# Redesigning a nanobody against a GSKIP domain-containing protein

The target is a GSKIP domain-containing protein from Fomitopsidaceae.

Target sequence: MDCQQTVAPSSSVSGSPHSLPDAFPGGELLNALKEHSFGISHYGILRTSPHEAKARVVLLEENVVTVLLTTDGYSIADGDECRGGTFESLEDLLAAVSPRFVESRQQSLIAKLQLLAESEDRQKEI

Starting nanobody, numbered sequentially rather than by an antibody scheme: QVQLQESGGGLVQAGGSLRLSCAASGSIFSVKAVGWYRQAPGKQREFVAISTRRGTDYAGSVKGRFTISRDNAKNTVYLQMNSLEPEDTAVYYCNVSYNGEQYWGQGTQVTVSA

Predicted structure:
């Protein structure tokens, strides 16, 4: 047992889980979506099973994609085929398909750097 | 804070119809994605329908039976549910993403009897 689950916040509801909670595919997908909600417009789980989890995701571009998580990783299950292969993380998937996701993070970083540069200029003026 | 209130749930026989409403404070629906989700006891909450500025989308299990719509004057989103089946029994929630946060209503119970 290489990695022990740390004491996680309780996620129990009033009812007991009647099946495997799908912590790996379903729970993991939901948590990843929550963590990246700053860079997506909307999301929701379509279905979960012991083998896969799917979610509808509305990108900041307002395109709708279906995200699939299996033991092979993250992919887009758009209609005909999964384009772009499999990603190890939701962040990598979002960065590959959503320029606005990448831009949103970069804009936040650039704004912080500009504030630092303006503070430095004021200090040098003295 | 965004506050959402669902209504319109109830008991209906299979094959029947219900219309759910989701009202929000402010004018948030005019420009935001609004979704409907449902949760049966002991199960994870699942996606039902979404309305965006680019259109609507539905879970496969409800497509053709459910219709999401908006009333921009009342800042309200509706879910028209037709041809209801016992598998549609759940608490239905509306949801809005705003400033990177998800906001949920309290839910409305829908029960479909055989």
């Amino acid at each position: 047992m290489d990695c022990q689950q740390t004491v996680a916040p309780s996620s129990s509801v009033s009812g007991s889980p009647h099946s495997l909670p799908d912590a790996f595919p379903g729970g993991e997908l939901l948590n990843a979506l929550k963590e990246h909600s700053f860079g997506i417009s909307h999301y929701g789980i379509l279905r979960t099973s012991p083998h896969e989890a799917k979610a509808r995701v509305v990108l900041l571009e307002e395109n709708v994609v279906t995200v699939l998580l299996t033991t092979d990783g993250y992919s887009i299950a758009d209609g005909d085929e999964c384009r772009g292969g499999t990603f190890e993380s939701l962040e990598d998937l979002l960065a590959a398909v959503s320029p606005r996701f990448v831009e949103s993070r970069q804009q936040s970083l650039i704004a912080k750097l500009q504030l630092l540069a303006e503070s430095e200029d004021r200090q040098k003026e003295i | 804070q965004v506050q959402l209130q669902e209504s319109g749930g109830g008991l209906v026989q299979a094959g029947g119809s219900l219309r759910l409403s989701c009202a929000a404070s402010g004018s948030i629906f005019s420009v935001k994605a609004v979704g409907w989700y449902r949760q049966a006891p002991g199960k994870q909450r699942e996606f039902v329908a979404i309305s965006t500025r680019r259109g609507t989308d539905y879970a496969g299990s409800v497509k053709g039976r459910f219709t999401i719509s908006r009333d921009n004057a009342k800042n309200t989103v509706y879910l028209q549910m037709n041809s209801l089946e016992p598998e549609d029994t759940a608490v239905y929630y509306c949801n809005v993403s705003y400033n990177g946060e998800q906001y949920w209503g309290q839910g409305t119970q829908v029960t479909v009897s055989a």

Every structure and outcome here is a computational prediction, not a laboratory measurement.

## Design 1

The binder's CDR3 takes two replacements, serine 97 to threonine and tyrosine 98 to leucine. Ser97 only grazes target Ser41 and His42, and Tyr98 has no lasting contact.

The pair seems to help predicted binding greatly, and this becomes the current lead. Thr97 packs against target His42 and Tyr43 and hydrogen-bonds to the Tyr43 backbone, while the binder's framework gains contacts with target Pro17 and Arg47. Threonine's extra methyl may seat it better against this strand, though Leu98, still without steady contacts, could help indirectly.

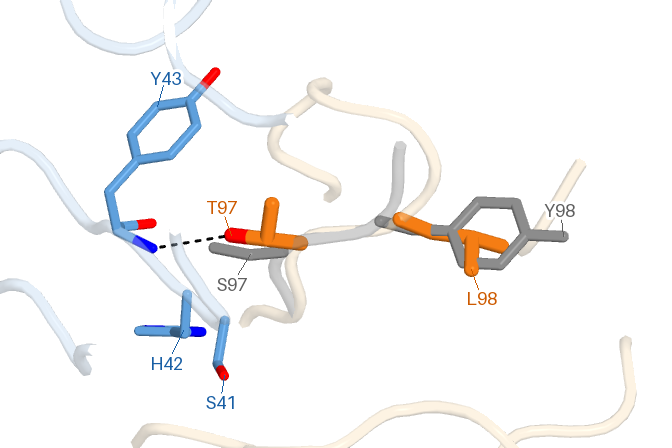
Serine 97 to threonine and tyrosine 98 to leucine near target Ser41, His42 and Tyr43, with old side chains gray, new ones orange and target residues blue. Only one of the repeated predictions is pictured each time, with dashes for its possible hydrogen bonds; only those that persist from model to model count as bonds in the text.

## Design 2

Alanine 33 to lysine (CDR1) comes with isoleucine 50 to valine (CDR2) and glycine 100 to asparagine (CDR3). Ala33 and Ile50 rest against target His42, Ile50 also meets Val58, and Gly100's backbone hydrogen-bonds to target Tyr43.

The binder is now predicted to bind far less readily, and the lead stands. No reliable pose emerges, so blame cannot be assigned. Valine may leave a gap, or asparagine may disturb a turn that needs glycine.

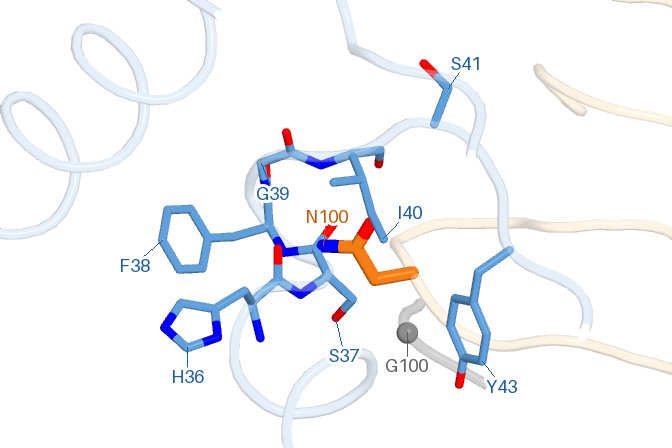
Glycine 100 to asparagine, overlaid on the earlier pose near target Ser37 and Tyr43.

## Design 3

The replacements are arginine 54 to proline (CDR2) and glutamine 102 to asparagine (CDR3). Arg54 lies against target Glu62 and hydrogen-bonds to Asn63. Gln102 packs against target Tyr43 and Ile45, bonding to the latter's backbone.

Predicted binding deteriorates sharply versus the current lead, with no dependable pose. Proline cannot donate a hydrogen bond, and the shorter asparagine may fall short of the strand.

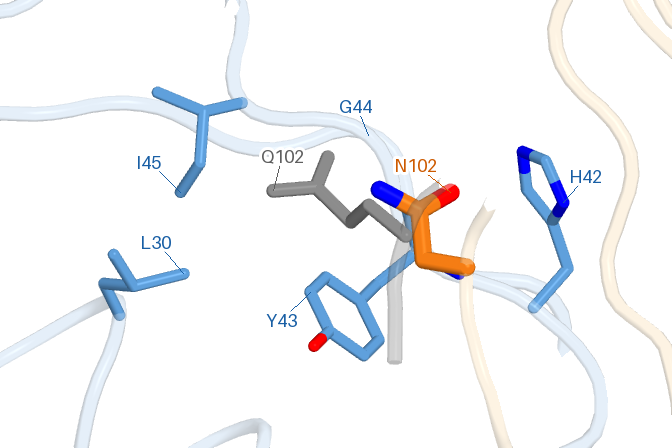
Glutamine 102 to asparagine, overlaid on the earlier pose near target Tyr43 and Ile45.

## Design 4

This design combines threonine 52 to isoleucine (CDR2), threonine 97 to serine and glycine 100 to aspartate. Thr52 touches target Val58, while Thr97 and Gly100 both hydrogen-bond to target Tyr43.

Carrying these, the binder is severely impaired in predicted binding, and its placement is uncertain. Disturbing neighbouring holds on Tyr43 is a plausible cause, although Ile52 could contribute.

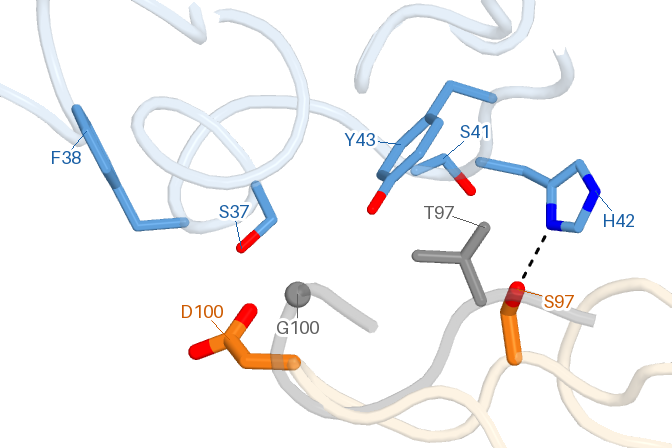
Threonine 97 to serine and glycine 100 to aspartate near target Ser37, His42 and Tyr43.

## Design 5

CDR1 receives valine 31 to asparagine and alanine 33 to lysine. Val31 has no steady contact, and Ala33 sits against target His42.

These seem to help predicted binding, and the design becomes the current lead. Lys33 hydrogen-bonds to target Ser41, packs against Val58 and forms a salt bridge with Glu62. Binder Asn95 also gains a hydrogen bond to the target's Tyr43 backbone. Asn31 has no steady contact, so the likelier contributor is lysine, whose long stem can cross a nonpolar patch to reach an acid. Lysine alone therefore seems not to explain Design 2.

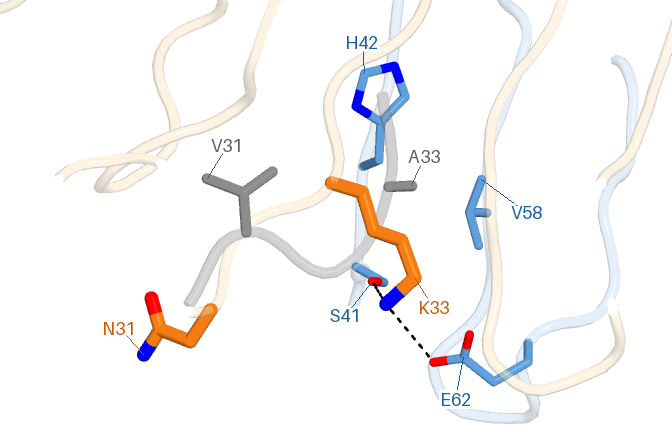
Alanine 33 to lysine and valine 31 to asparagine, with target Ser41, His42, Val58 and Glu62.

## Design 6

Phenylalanine 29 to serine (CDR1) is paired with arginine 54 to lysine. Phe29 has no lasting target contact, while Arg54 meets target Glu62 and Asn63.

The binder is now expected to bind much less readily, and no trustworthy pose appears. Lysine keeps the positive charge, and the contacts offer no clear explanation. Losing the aromatic ring might loosen CDR1.

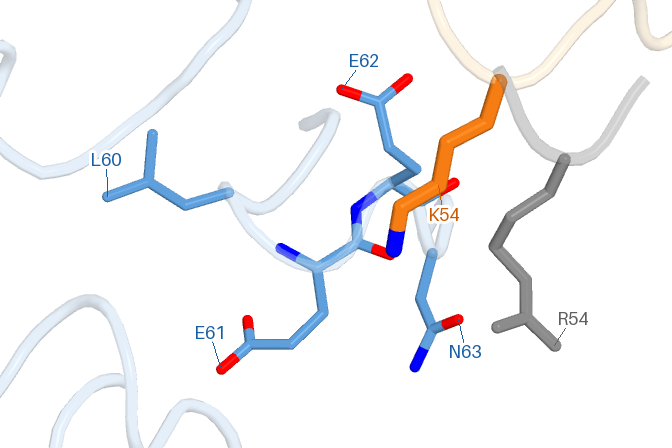
Arginine 54 to lysine, overlaid on the earlier pose near target Glu61, Glu62 and Asn63.

## Design 7

The replacements are lysine 33 to leucine and, in CDR2, aspartate 57 to phenylalanine. Lys33 forms a salt bridge with target Glu62. Asp57 forms one with target Arg56 and touches Val64.

Predicted binding falls far below the current lead's, without a credible pose. Neither hydrophobic newcomer can pair with a charge, which probably matters, though their effects cannot be separated.

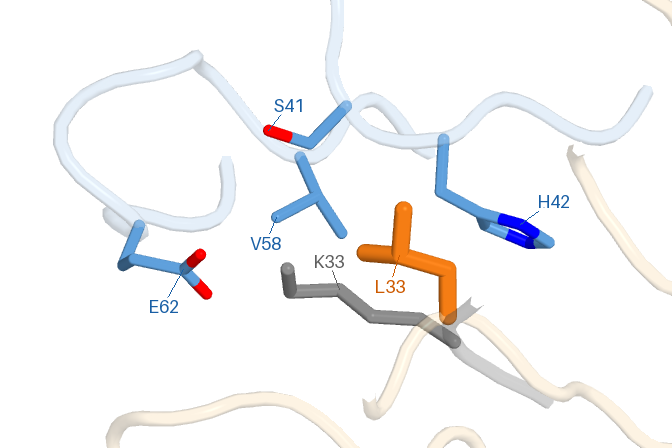
Lysine 33 to leucine near target Ser41, His42, Val58 and Glu62.

## Design 8

Arginine 54 to lysine now accompanies asparagine 99 to glycine (CDR3). Arg54 contacts target Glu62 and Asn63, and Asn99 merely brushes target Ser37.

Carrying both, the binder is about unchanged in predicted binding, so the lead stays. Lys54 keeps arginine's contacts and adds a hydrogen bond to the target's Glu61 backbone, while Gly99 remains peripheral. Either long, basic side chain apparently suits this acidic turn.

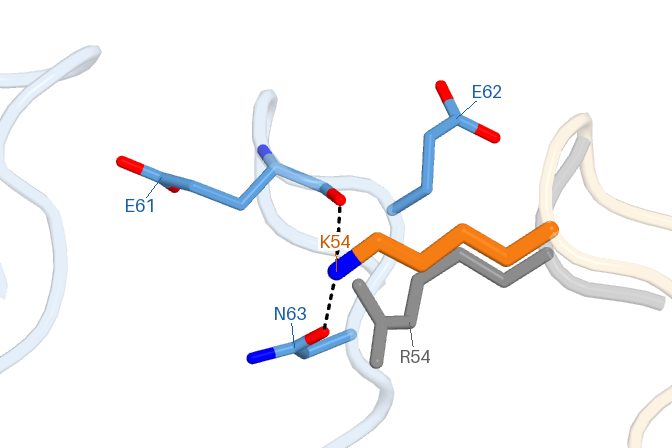
Arginine 54 to lysine beside target Glu61, Glu62 and Asn63.

## Design 9

Phenylalanine 29 to serine and arginine 54 to lysine are joined by valine 34 to isoleucine (CDR1). Of the old residues, only Arg54 steadily touches the target, at Glu62 and Asn63.

The combination seems to help predicted binding and becomes the current lead. Lys54 again reaches the target's Glu61 backbone, and Lys33 gains a backbone hydrogen bond to target His42. Only Ile34 distinguishes this from Design 6, so it makes the difference in this background. Having no steady target contact, it may support CDR1 from inside the nanobody.

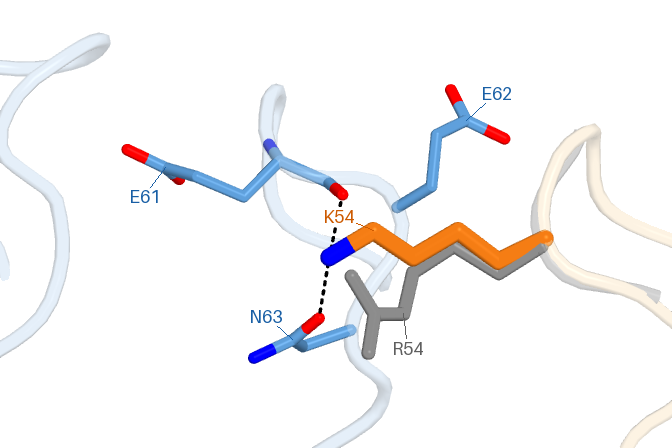
Arginine 54 to lysine with target Glu61, Glu62 and Asn63.

## Design 10

Arginine 53 to phenylalanine (CDR2) comes with glutamine 102 to lysine. Arg53 holds target Glu62 by a salt bridge and a backbone hydrogen bond, but lies near the like-charged target Arg100. Gln102 bonds to the target's Ile45 backbone.

The binder is now predicted to bind far less readily, with no convincing pose. Any relief from repulsion may be outweighed by losing the salt bridge or glutamine's amide.

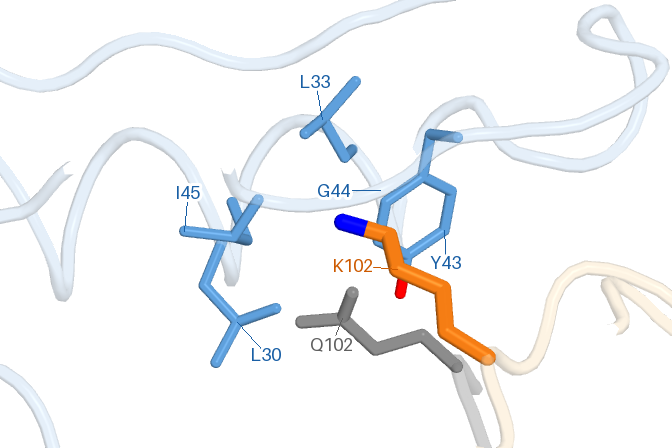
Glutamine 102 to lysine, overlaid on the earlier pose near target Tyr43 and Ile45.

## Design 11

The replacements are threonine 52 to valine and glycine 100 to arginine. Thr52 now rests against target Glu62, and Gly100 bonds to target Tyr43.

Predicted binding deteriorates steeply versus the current lead. Yet Val52 still touches Glu62, and the new arginine keeps the backbone bond while packing against target Ser37. The contacts do not explain the drop; loop strain or the missing hydroxyl might.

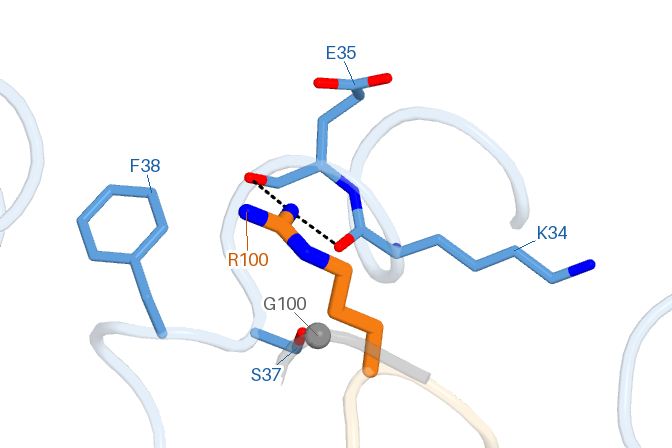
Glycine 100 to arginine near target Lys34 and Ser37.

## Design 12

CDR3 takes valine 96 to histidine and glycine 100 to serine. Val96 only skims target His42, while Gly100 bonds to target Tyr43.

Carrying these, the binder is heavily impaired in predicted binding. His96 stays marginal, and Ser100 keeps the Tyr43 bond and adds hydrogen bonds to target Ser37 and the Lys34 backbone. Added contacts do not guarantee a better design; either replacement might distort the loop.

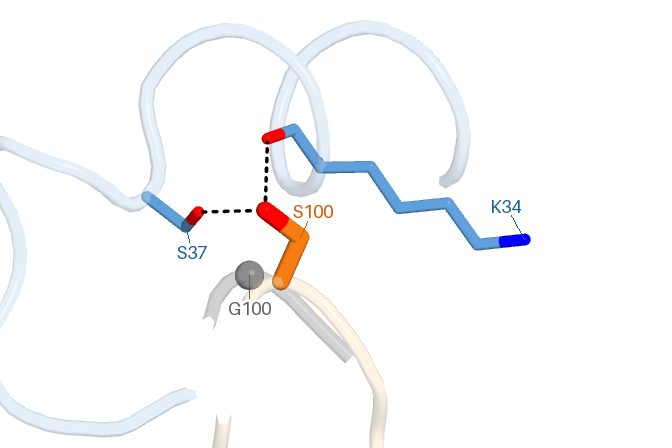
Glycine 100 to serine beside target Lys34 and Ser37.

## Design 13

Lysine 33 to arginine joins glycine 100 to alanine and, also in CDR3, glutamate 101 to arginine. Lys33 pairs with target Glu62, Gly100 with Tyr43, and Glu101 forms a salt bridge with target Lys34.

The set seems to hurt predicted binding greatly, leaving no reliable pose. Reversing the charge beside Lys34, on a target helix, could cause repulsion, though the other replacements are also suspects.

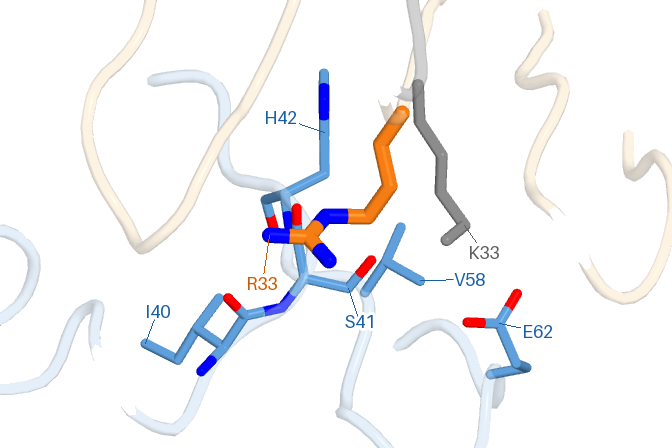
Lysine 33 to arginine, overlaid on the earlier pose near target Ser41, Val58 and Glu62.

## Design 14

Glycine 35 to serine (CDR1) accompanies glutamate 101 to leucine. Gly35 lightly touches target His42, and Glu101 pairs with target Lys34.

The binder is now expected to bind much less readily, and its pose is unresolved. Leucine cannot form the salt bridge, and serine may crowd His42.

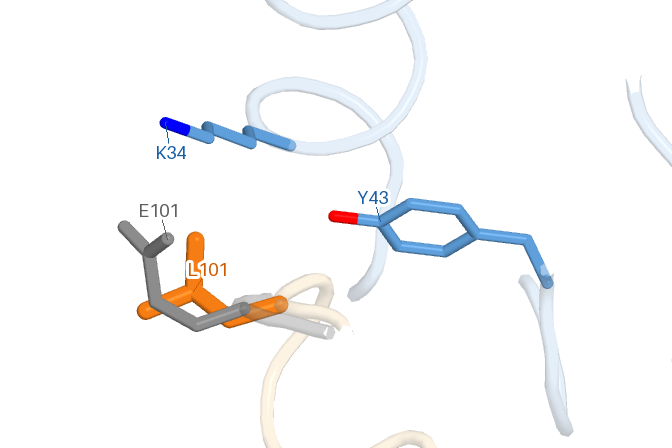
Glutamate 101 to leucine, overlaid on the earlier pose near target Lys34 and Tyr43.

## Design 15

The replacements are lysine 33 to proline and threonine 97 to serine. Lys33 engages target Ser41, His42, Val58 and Glu62, while Thr97 grips target Tyr43.

Predicted binding drops far below the current lead's. Pro33 merely packs against His42, and Ser97 only grazes Ser41 and His42. Binder Ile50, Thr52 and Asn95 also lose contacts with target Val58, Glu62 and Tyr43, respectively, suggesting that the replaced residues help seat the wider interface.

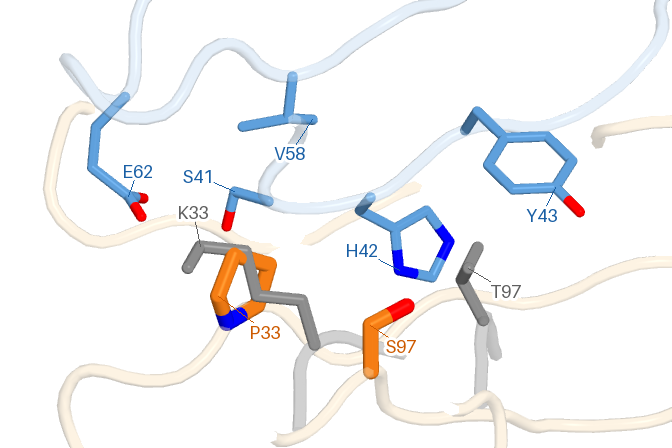
Lysine 33 to proline and threonine 97 to serine near target His42, Tyr43 and Glu62.

## Design 16

Lysine 33 to arginine is combined with glycine 35 to arginine. Lys33 reaches from target Ser41 to Glu62, and Gly35 just brushes target His42.

Carrying both, the binder is greatly impaired in predicted binding and has no dependable pose. Arg33 preserves the charge, so crowding around His42 is a reasonable guess.

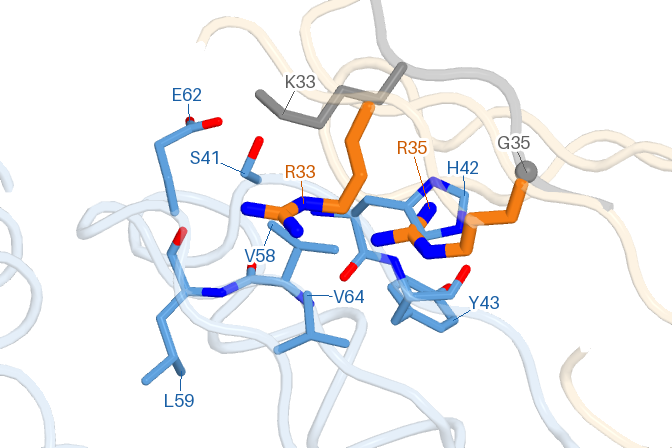
Lysine 33 to arginine and glycine 35 to arginine, overlaid on the earlier pose near target His42, Val58 and Glu62.

## What the target wants

Design 9 is the best overall, carrying the replacements from Designs 1, 5 and 9. It is predicted to bind far better than the start, with moderate confidence in its interface.

Final sequence: QVQLQESGGGLVQAGGSLRLSCAASGSISSNKKIGWYRQAPGKQREFVAISTRKGTDYAGSVKGRFTISRDNAKNTVYLQMNSLEPEDTAVYYCNVTLNGEQYWGQGTQVTVSA

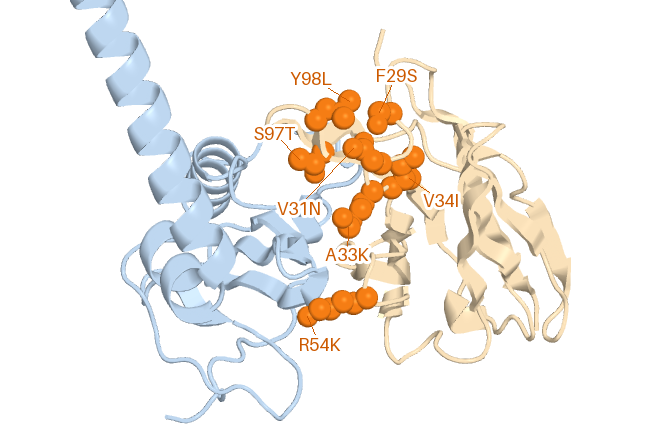
The final complex, with the target pale blue, the binder pale orange and side chains that differ from the start as orange spheres.

Along the target strand from Ser41 to Arg47, the predictions favor polar groups that hydrogen-bond to its backbone: binder Asn95, Thr97 and Gln102. Binder Ile50 supplies nonpolar packing against target His42 and Val58, while framework Tyr93 and Trp104 cover target Pro17.

They also favor matched charges. Binder Lys33 and Arg53 face target Glu62, with lysine or arginine alongside at 54, and binder Asp57 and Glu101 answer target Arg56 and Lys34. Ile34 appears to be useful support when the binder has Ser29.

The predictions disfavor designs that remove these salt bridges, return binder position 97 to serine, replace Gln102, or add side chains at Gly35 or Gly100. Each such replacement came with others, so these are cautions rather than isolated effects.